Client: The target is the ribonuclease VapC from Hyphomicrobiales: MAYLLDVSVVIALIDRTHIGHDAANLWFADARPRGWATCPIVENGVVRIMSQSSYPNAQASPAVVAAALQQLCRLPAHEFWPDGLSLTSSTLFDLQALSSAHHVTDMYLLGLAAAHDGKLATFDRRLRTEAVQNGPQHIEIIA

The starting nanobody, numbered sequentially along its chain, is: QVQLQESGGGLVQPGGSLRLSCAASGTIFSINDVGWYRQAPGKERELVASINIYDITLYAESVEGRFTISRDNVKNTLYLQMNSLKPEDTAMYYCRDFTTSSWGQGTQVTVSS

Structure prediction before any mutation:
């Protein structure tokens, strides 16, 4: 099944100077043939974050980042997944389990991966999975 | 042992063009992350452009649209095409192989009228 890449994993693949670059590349070489995906939230986040003046690594203009992302998405086995879930109406989400504003996007992405019978690929070992039905089964931690 | 040799620098007028080359031995550019840095007098070395193993390129904002990084896998050579050169592009330019943490000795680019 396919892997939805979170924002930090995509950034690490694009940005050679990112501390996670080598780990992301090693993981992606093995995982990519099984299928991998981006979604609007992830693509928007990559372009926005890497183009901020505060981005500490290979900062670039939005146009340059978008072109790099386009190059990445042309690699084999890529799928684009629309943000087709409603946070407020899907039965995949347990909204009472949300404890922090910081985690809302991660929880949504995990739910999107679950809806596609796939896994969210992330560096974040602390990602909370309890707000998504069967959440632990849909996460892939990149070491 | 890895050896990186830059060439193609020189003196050029504003608005002019130069093409830098970096020939490599002891490493294989086609399977490595590689790039160009520059250092102006009194300043820190800064990344100008990079190309990774997937051929994804990134450029510093100051050179976007004017510089193009590329490589020739047959010749094991990295290039930097520099167009519309400005006085602020004056610097020593260095080739880097990130995978082996190797640097070249540099080639001087001077843009002045």
């Amino acid at each position: 099944m396919a892997y939805l890449l979170d924002v930090s994993v995509v950034i690490a693949l694009i940005d050679r100077t990112h501390i996670g670059h080598d780990a992301a590349n090693l993981w992606f070489a093995d995982a990519r043939p099984r299928g991998w995906a981006t979604c609007p939230i992830v693509e928007n986040g990559v372009v926005r974050i890497m183009s901020q003046s505060s981005y500490p690594n290979a900062q670039a203009s939005p146009a340059v980042v978008a072109a790099a992302l386009q190059q990445l998405c042309r690699l084999p086995a890529h799928e684009f997944w629309p943000d087709g879930l409603s946070l407020t109406s899907s039965t995949l989400f347990d909204l009472q389990a949300l404890s922090s504003a910081h985690h809302v996007t991660d929880m949504y992405l995990l739910g999107l991966a679950a809806a596609h019978d796939g896994k969210l690929a992330t560096f974040d070992r602390r990602l909370r999975t309890e707000a998504v039905q069967n959440g632990p089964q849909h996460i892939e931690i990149i070491a | 042992q890895v050896q990186l040799q830059e060439s193609g620098g020189g003196l050029v007028q504003p608005g002019g063009s130069l093409r830098l080359s970096c020939a490599a031995s002891g490493t294989i550019f086609s399977i490595n992350d590689v790039g160009w840095y520059r250092q102006a007098p009194g300043k820190e070395r800064e990344l100008v452009a990079s190309i990774n193993i997937y051929d994804i390129t990134l450029y510093a904002e100051s050179v976007e649209g004017r510089f193009t990084i590329s490589r020739d896998n047959v010749k094991n050579t990295l290039y930097l095409q520099m167009n519309s050169l400005k006085p602020e592009d004056t610097a020593m330019y260095y080739c880097r192989d990130f995978t082996t943490s190797s640097w070249g000795q540099g080639t001087q680019v001077t843009v002045s009228s």

Consultant: Every structure and every change in binding here is a prediction, not a measurement.

Client: Does N52Y with F98Y weaken or strengthen binding to the target?

Consultant: It weakens predicted binding. The binder's Asn52, in CDR2, hydrogen-bonds to the backbone of target Leu13, while its Phe98, in CDR3, lies against target Arg16 and makes a backbone hydrogen bond to it. The variant cannot be placed reliably, so neither tyrosine can be singled out.

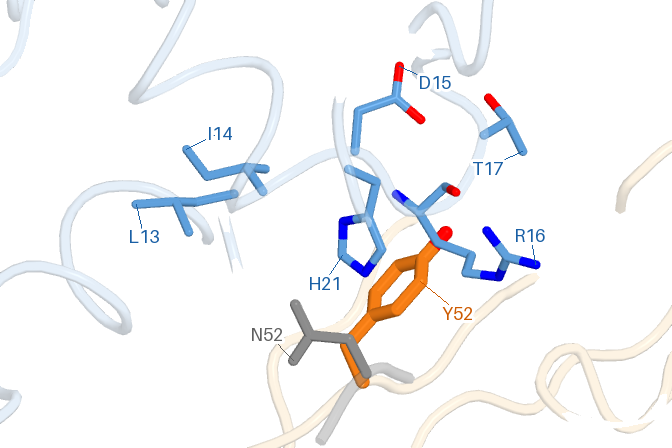
N52Y overlaid on the earlier pose, with the old side chain gray, the new one orange, and target residues including Leu13 and His21 blue. Each close-up shows one of several predicted models, with close polar atoms joined by dashes; a bond that most other predictions lack is treated as absent in the text.

Client: Would N52Q with F98K hurt how this binder sticks?

Consultant: Yes, it's predicted to hurt, and the binding geometry becomes uncertain. Glutamine may be too long for the bond to target Leu13, and lysine would bring a positive charge near target Arg16.

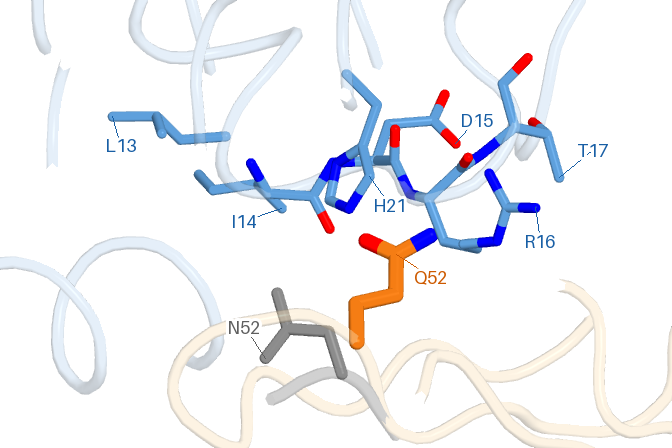
N52Q overlaid on the earlier pose, near target Leu13, Arg16 and His21.

Client: Does D33E with I56L hurt binding?

Consultant: Yes, modelled binding suffers. The binder's Asp33, in CDR1, forms a salt bridge with target Arg16 and a hydrogen bond with target His21. Its Ile56, in CDR2, rests against the target's helical Ala68, Gln71 and Leu72. Both replacements preserve chemistry, yet no dependable complex emerges, suggesting that length or shape matters.

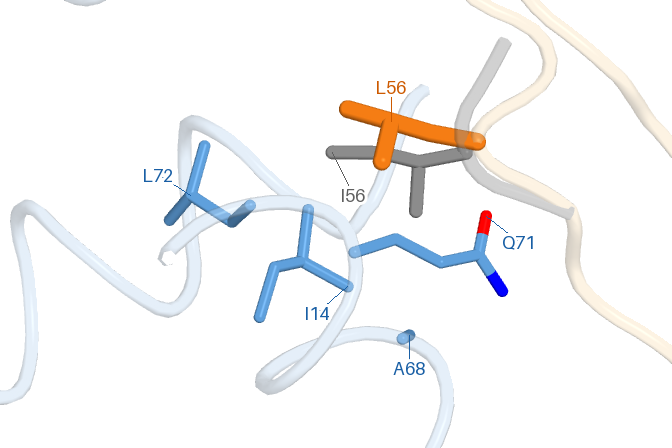
I56L overlaid on the earlier pose, beside target Ala68, Gln71 and Leu72.

Client: Is complex formation favoured or disfavoured by V34L with F98W?

Consultant: Strongly favoured in the prediction, and this becomes the working design. Binder position 34, in CDR1, has no steady target contact before or after. Trp98 lacks the phenylalanine's backbone hydrogen bond but lies against target Arg16 and Thr17, and binder Leu58 gains contact with target Ala68. The broader ring plausibly suits arginine's flat, charged group, though this step doesn't separate the two replacements.

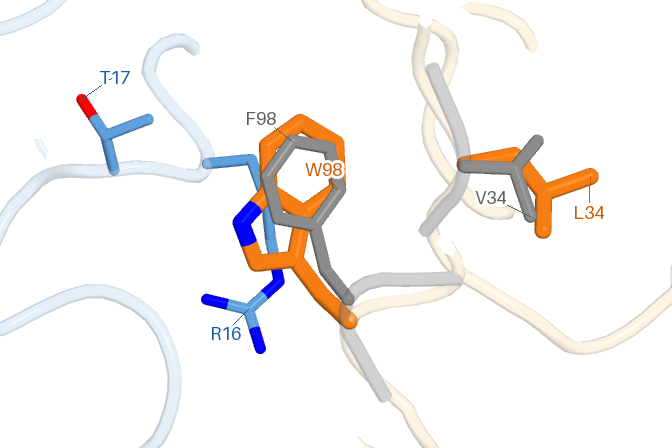
F98W and V34L, with target Arg16 and Thr17.

Client: Is the interaction likely to be reinforced by I31E?

Consultant: Yes, it's predicted to be reinforced, and Glu31 joins the working design. Neither side chain at this CDR1 position touches the target consistently, so the contacts don't explain the gain.

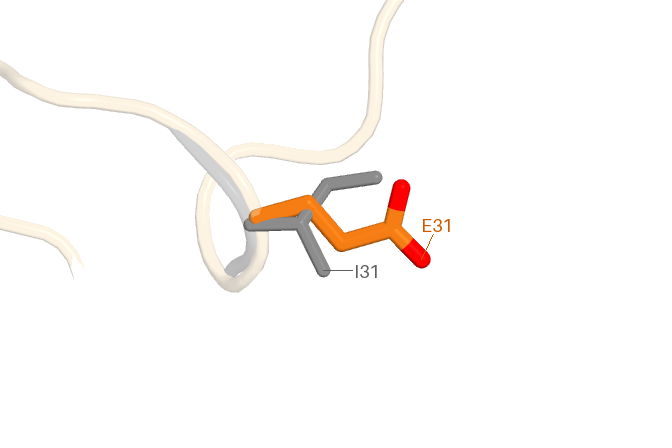
I31E, with no target residue close enough to draw.

Client: Does I56Y with W98E weaken or strengthen binding?

Consultant: It greatly weakens computed binding and leaves the binder's placement unresolved. Tyrosine may crowd the target patch around Ala68 and Leu72. Glutamate could in principle pair with target Arg16, but it removes the aromatic surface that rests there.

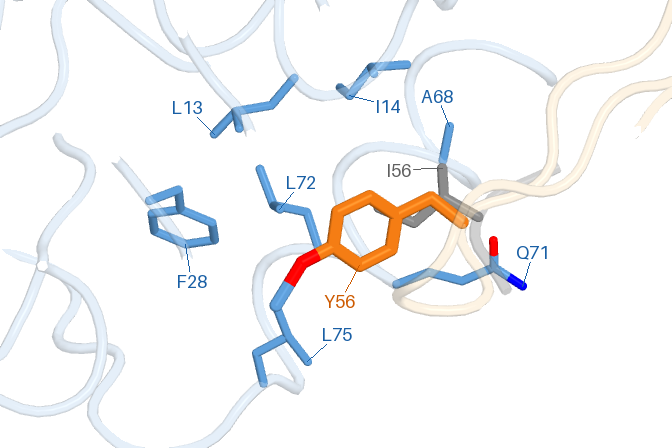
I56Y among target Ile14, Ala68, Gln71 and Leu72.

Client: Would W98Y hurt how the binder sticks?

Consultant: Yes, it's predicted to hurt badly. In the working design, Trp98 leans on target Arg16. Tyrosine reaches both Arg16 and Thr17 of the target, but binder Leu58 loses contact with target Ala68. This isolates the value of tryptophan, whose larger ring may seat the whole binder better.

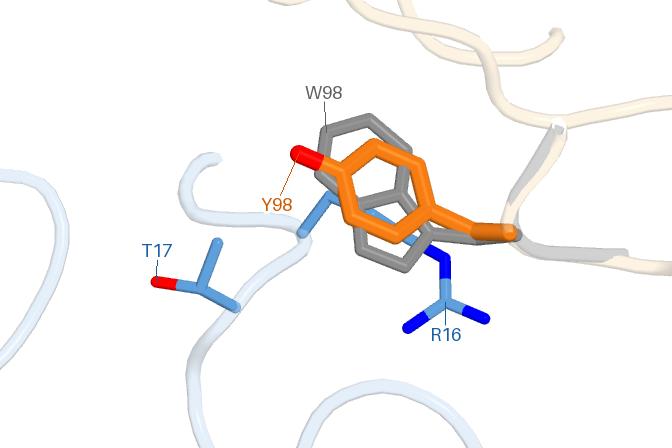
W98Y beside target Arg16 and Thr17.

Client: Does D55L with I56N hurt binding?

Consultant: Yes, predicted binding falls sharply, with no trustworthy arrangement of the complex. The binder's Asp55, in CDR2, only grazes target Gln71, whereas its Ile56 also covers target Ala68 and Leu72. Polar asparagine probably suits that greasy surface poorly, although either replacement could contribute.

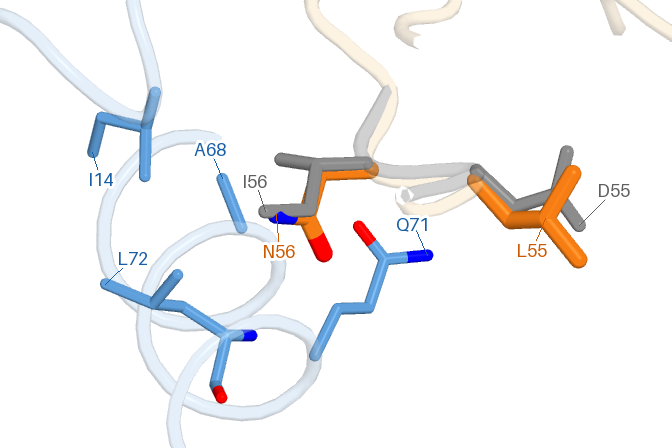
I56N and D55L overlaid on the earlier pose, near target Ala68, Gln71 and Leu72.

Client: Is complex formation favoured or disfavoured by S101D?

Consultant: Neither; modelled formation is about the same. This CDR3 position makes no lasting target contact as serine or aspartate, and the working design keeps serine at this step.

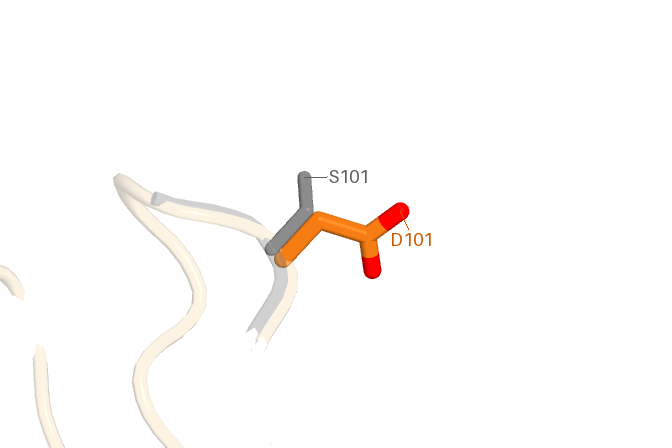
S101D, with no target residue within drawing range.

Client: Is the interaction likely to be reinforced by Y54L with L58K?

Consultant: No, it's expected to be severely undermined. In the binder's CDR2, Tyr54 hydrogen-bonds to target Asn25 and touches target Phe28 and Leu75, while Leu58 nestles against target Ile14, Asp15, Met50 and Ala68. The variant has no clear docking position. Burying lysine's charge in that mostly nonpolar patch may be costly.

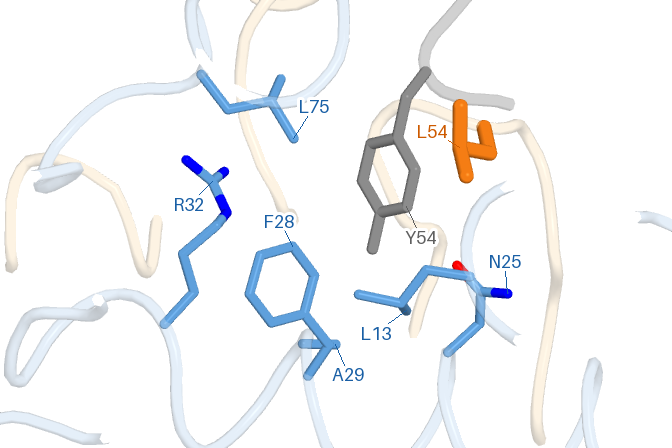
Y54L near target Asn25, Phe28 and Leu75.

Client: Does D33R with I53M weaken or strengthen binding?

Consultant: It weakens predicted binding by a wide margin, and the new contacts cannot be read reliably. Binder Ile53, in CDR2, merely brushes target Asn25. Reversing the charge of binder Asp33 would turn its salt bridge with target Arg16 into repulsion, a plausible cause that this pair doesn't isolate.

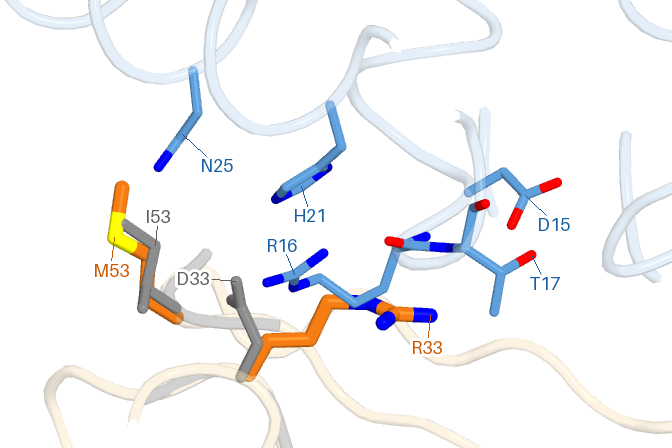
D33R and I53M overlaid on the earlier pose, with target Arg16, His21 and Asn25.

Client: Would W98T hurt how the binder sticks?

Consultant: Yes, it's predicted to hurt a great deal, leaving no convincing bound structure. Small, polar threonine presumably cannot replace the broad face that tryptophan offers target Arg16.

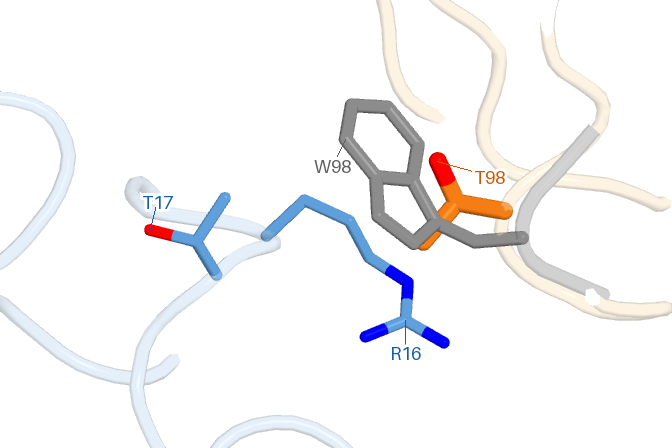
W98T overlaid on the earlier pose, beside target Arg16 and Thr17.

Client: Does Y54N hurt binding?

Consultant: No, computed binding is essentially unchanged, and the working design keeps Tyr54. Asparagine retains the hydrogen bond to target Asn25 and contact with target Leu75, but gives up target Phe28. The binder's framework Glu61 loses hydrogen bonds to target Gln59 and Ser61, and binder Asp33 comes near the like-charged target Asp22. Since all this is tolerated, the ring at position 54 appears dispensable.

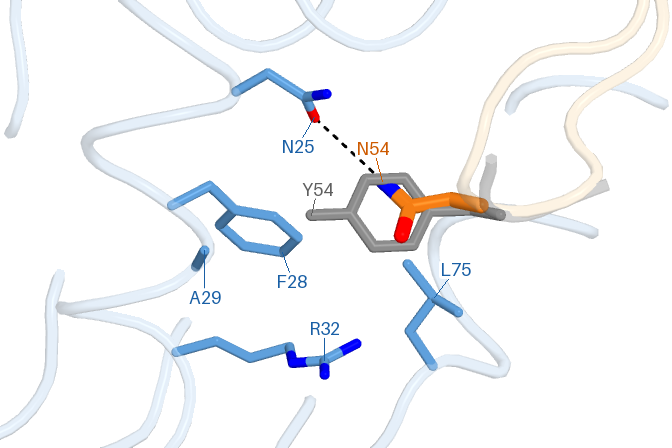
Y54N with target Asn25, Phe28 and Leu75.

Client: Is complex formation favoured or disfavoured by I56L alone?

Consultant: Heavily disfavoured in the prediction. Leucine still meets target Ala68 and Leu72, but trades target Gln71 for Ile14. Binder Asn52 loses its bond to target Leu13, and binder Leu58 loses target Asp15 and Ala68. Leucine is as large and greasy as isoleucine but branches farther from the backbone, which seems enough to unsettle its CDR2 neighbours.

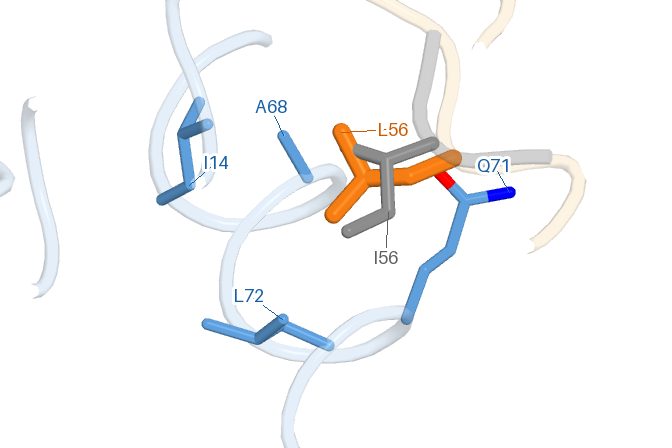
I56L among target Ile14, Ala68, Gln71 and Leu72.

Client: Is the interaction likely to be reinforced by S30G?

Consultant: No, it's expected to stay much as it is. Neither residue at this CDR1 position engages the target steadily, and the replacement isn't carried forward.

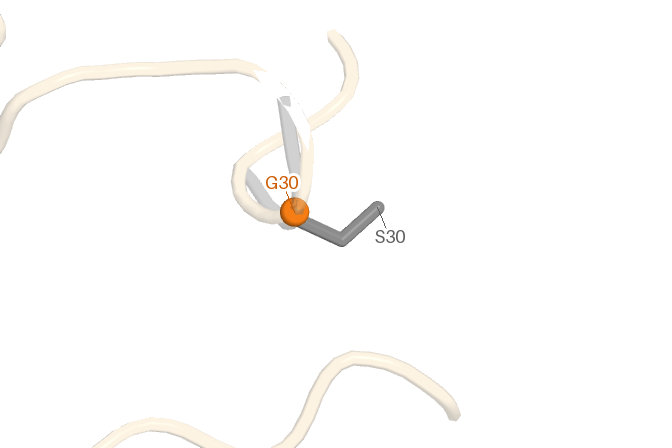
S30G, with no target residue near enough to show.

Client: Does I56N with L58I weaken or strengthen binding?

Consultant: It greatly weakens modelled binding, and the binder's orientation becomes doubtful. Asparagine removes a hydrophobic partner for target Ala68 and Leu72, while isoleucine may fit target Ile14 and Met50 differently from binder Leu58. Their shares of the loss are unknown.

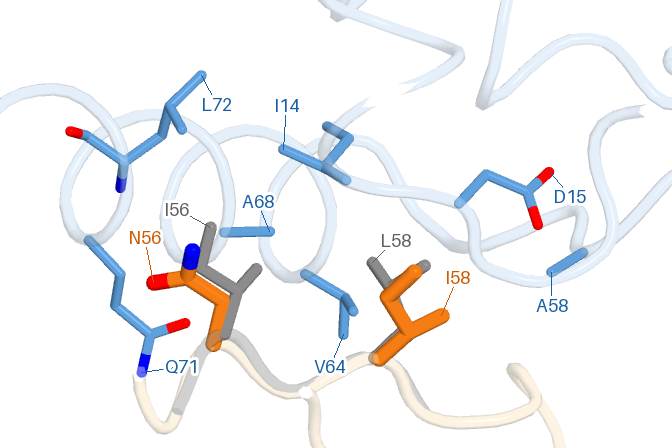
L58I and I56N overlaid on the earlier pose, near target Ile14, Asp15, Ala68 and Leu72.

Client: Would N52T with S101D hurt how the binder sticks?

Consultant: No, it's actually predicted to help, and both enter the working design. Binder Thr52 rests against target His21, replacing asparagine's bond to the backbone of target Leu13, while binder Asp101 has no steady contact. The gain comes even though binder Tyr54 loses its bond to target Asn25 and binder Asp33 nears target Asp22. S101D alone changes little, which points to threonine's compact fit, though the two could act together.

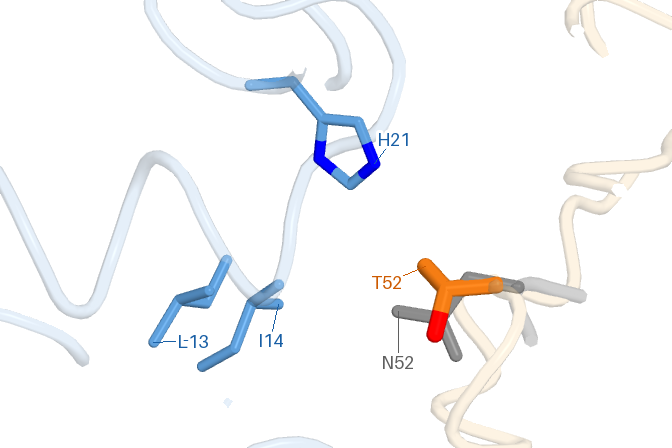
N52T with target Leu13, Ile14 and His21.

Client: Does I56W hurt binding?

Consultant: Yes, predicted binding drops steeply, and no well-defined complex results. Binder Ile56 now fits among target Ile14, Ala68, Gln71 and Leu72, where tryptophan is probably too bulky.

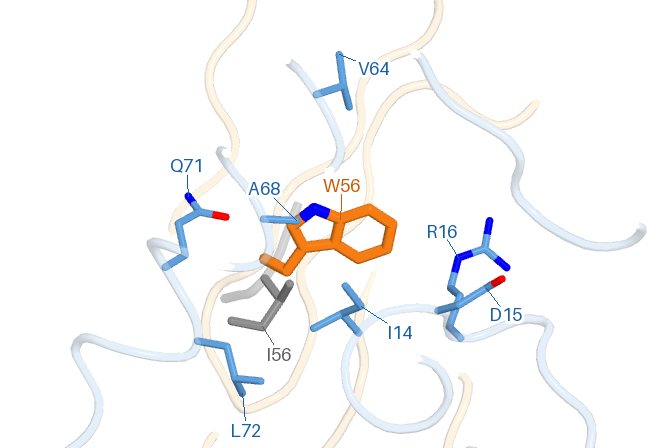
I56W near target Ile14, Ala68, Gln71 and Leu72.

Client: Which design is best overall?

Consultant: The one carrying I31E, V34L, N52T, F98W and S101D, which has a confidently modelled interface and far better predicted binding than the start: QVQLQESGGGLVQPGGSLRLSCAASGTIFSENDLGWYRQAPGKERELVASITIYDITLYAESVEGRFTISRDNVKNTLYLQMNSLKPEDTAMYYCRDWTTDSWGQGTQVTVSS

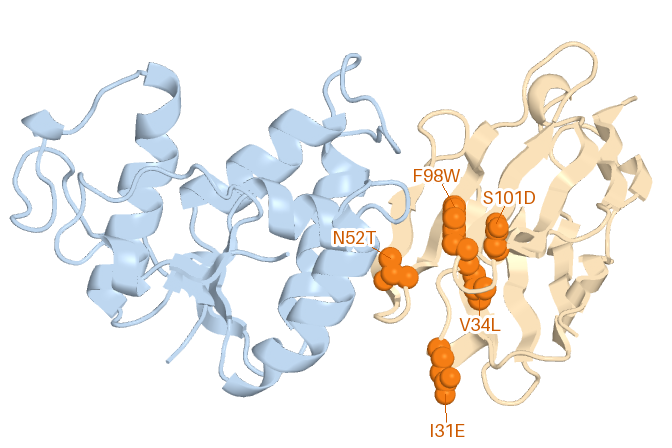
The final complex, with the target pale blue, the binder pale orange and the side chains changed from the start as orange spheres.

Client: What does this target want from a binder?

Consultant: The predictions favour a broad aromatic ring and a short acid around target Arg16, supplied by binder Trp98 and Asp33. They also favour closely fitted aliphatic side chains, binder Ile56 and Leu58, on the target patch of Ile14, Met50, Ala68 and Leu72. The evidence is firmest for Trp98 and Ile56, since positions 33 and 58 change only alongside others.

Compact Thr52 appears to suit target His21, binder position 54 accepts tyrosine or asparagine, and binder Glu31 helps for reasons the contacts don't show. Binder Thr57 hydrogen-bonds to target Gln71, and its framework Glu61 and Glu64 meet target Ser61, but their importance is untested.

The predictions argue against shrinking binder Trp98 or reshaping Ile56, even to leucine, and more tentatively against positive charge near target Arg16 or polar side chains on the hydrophobic patch.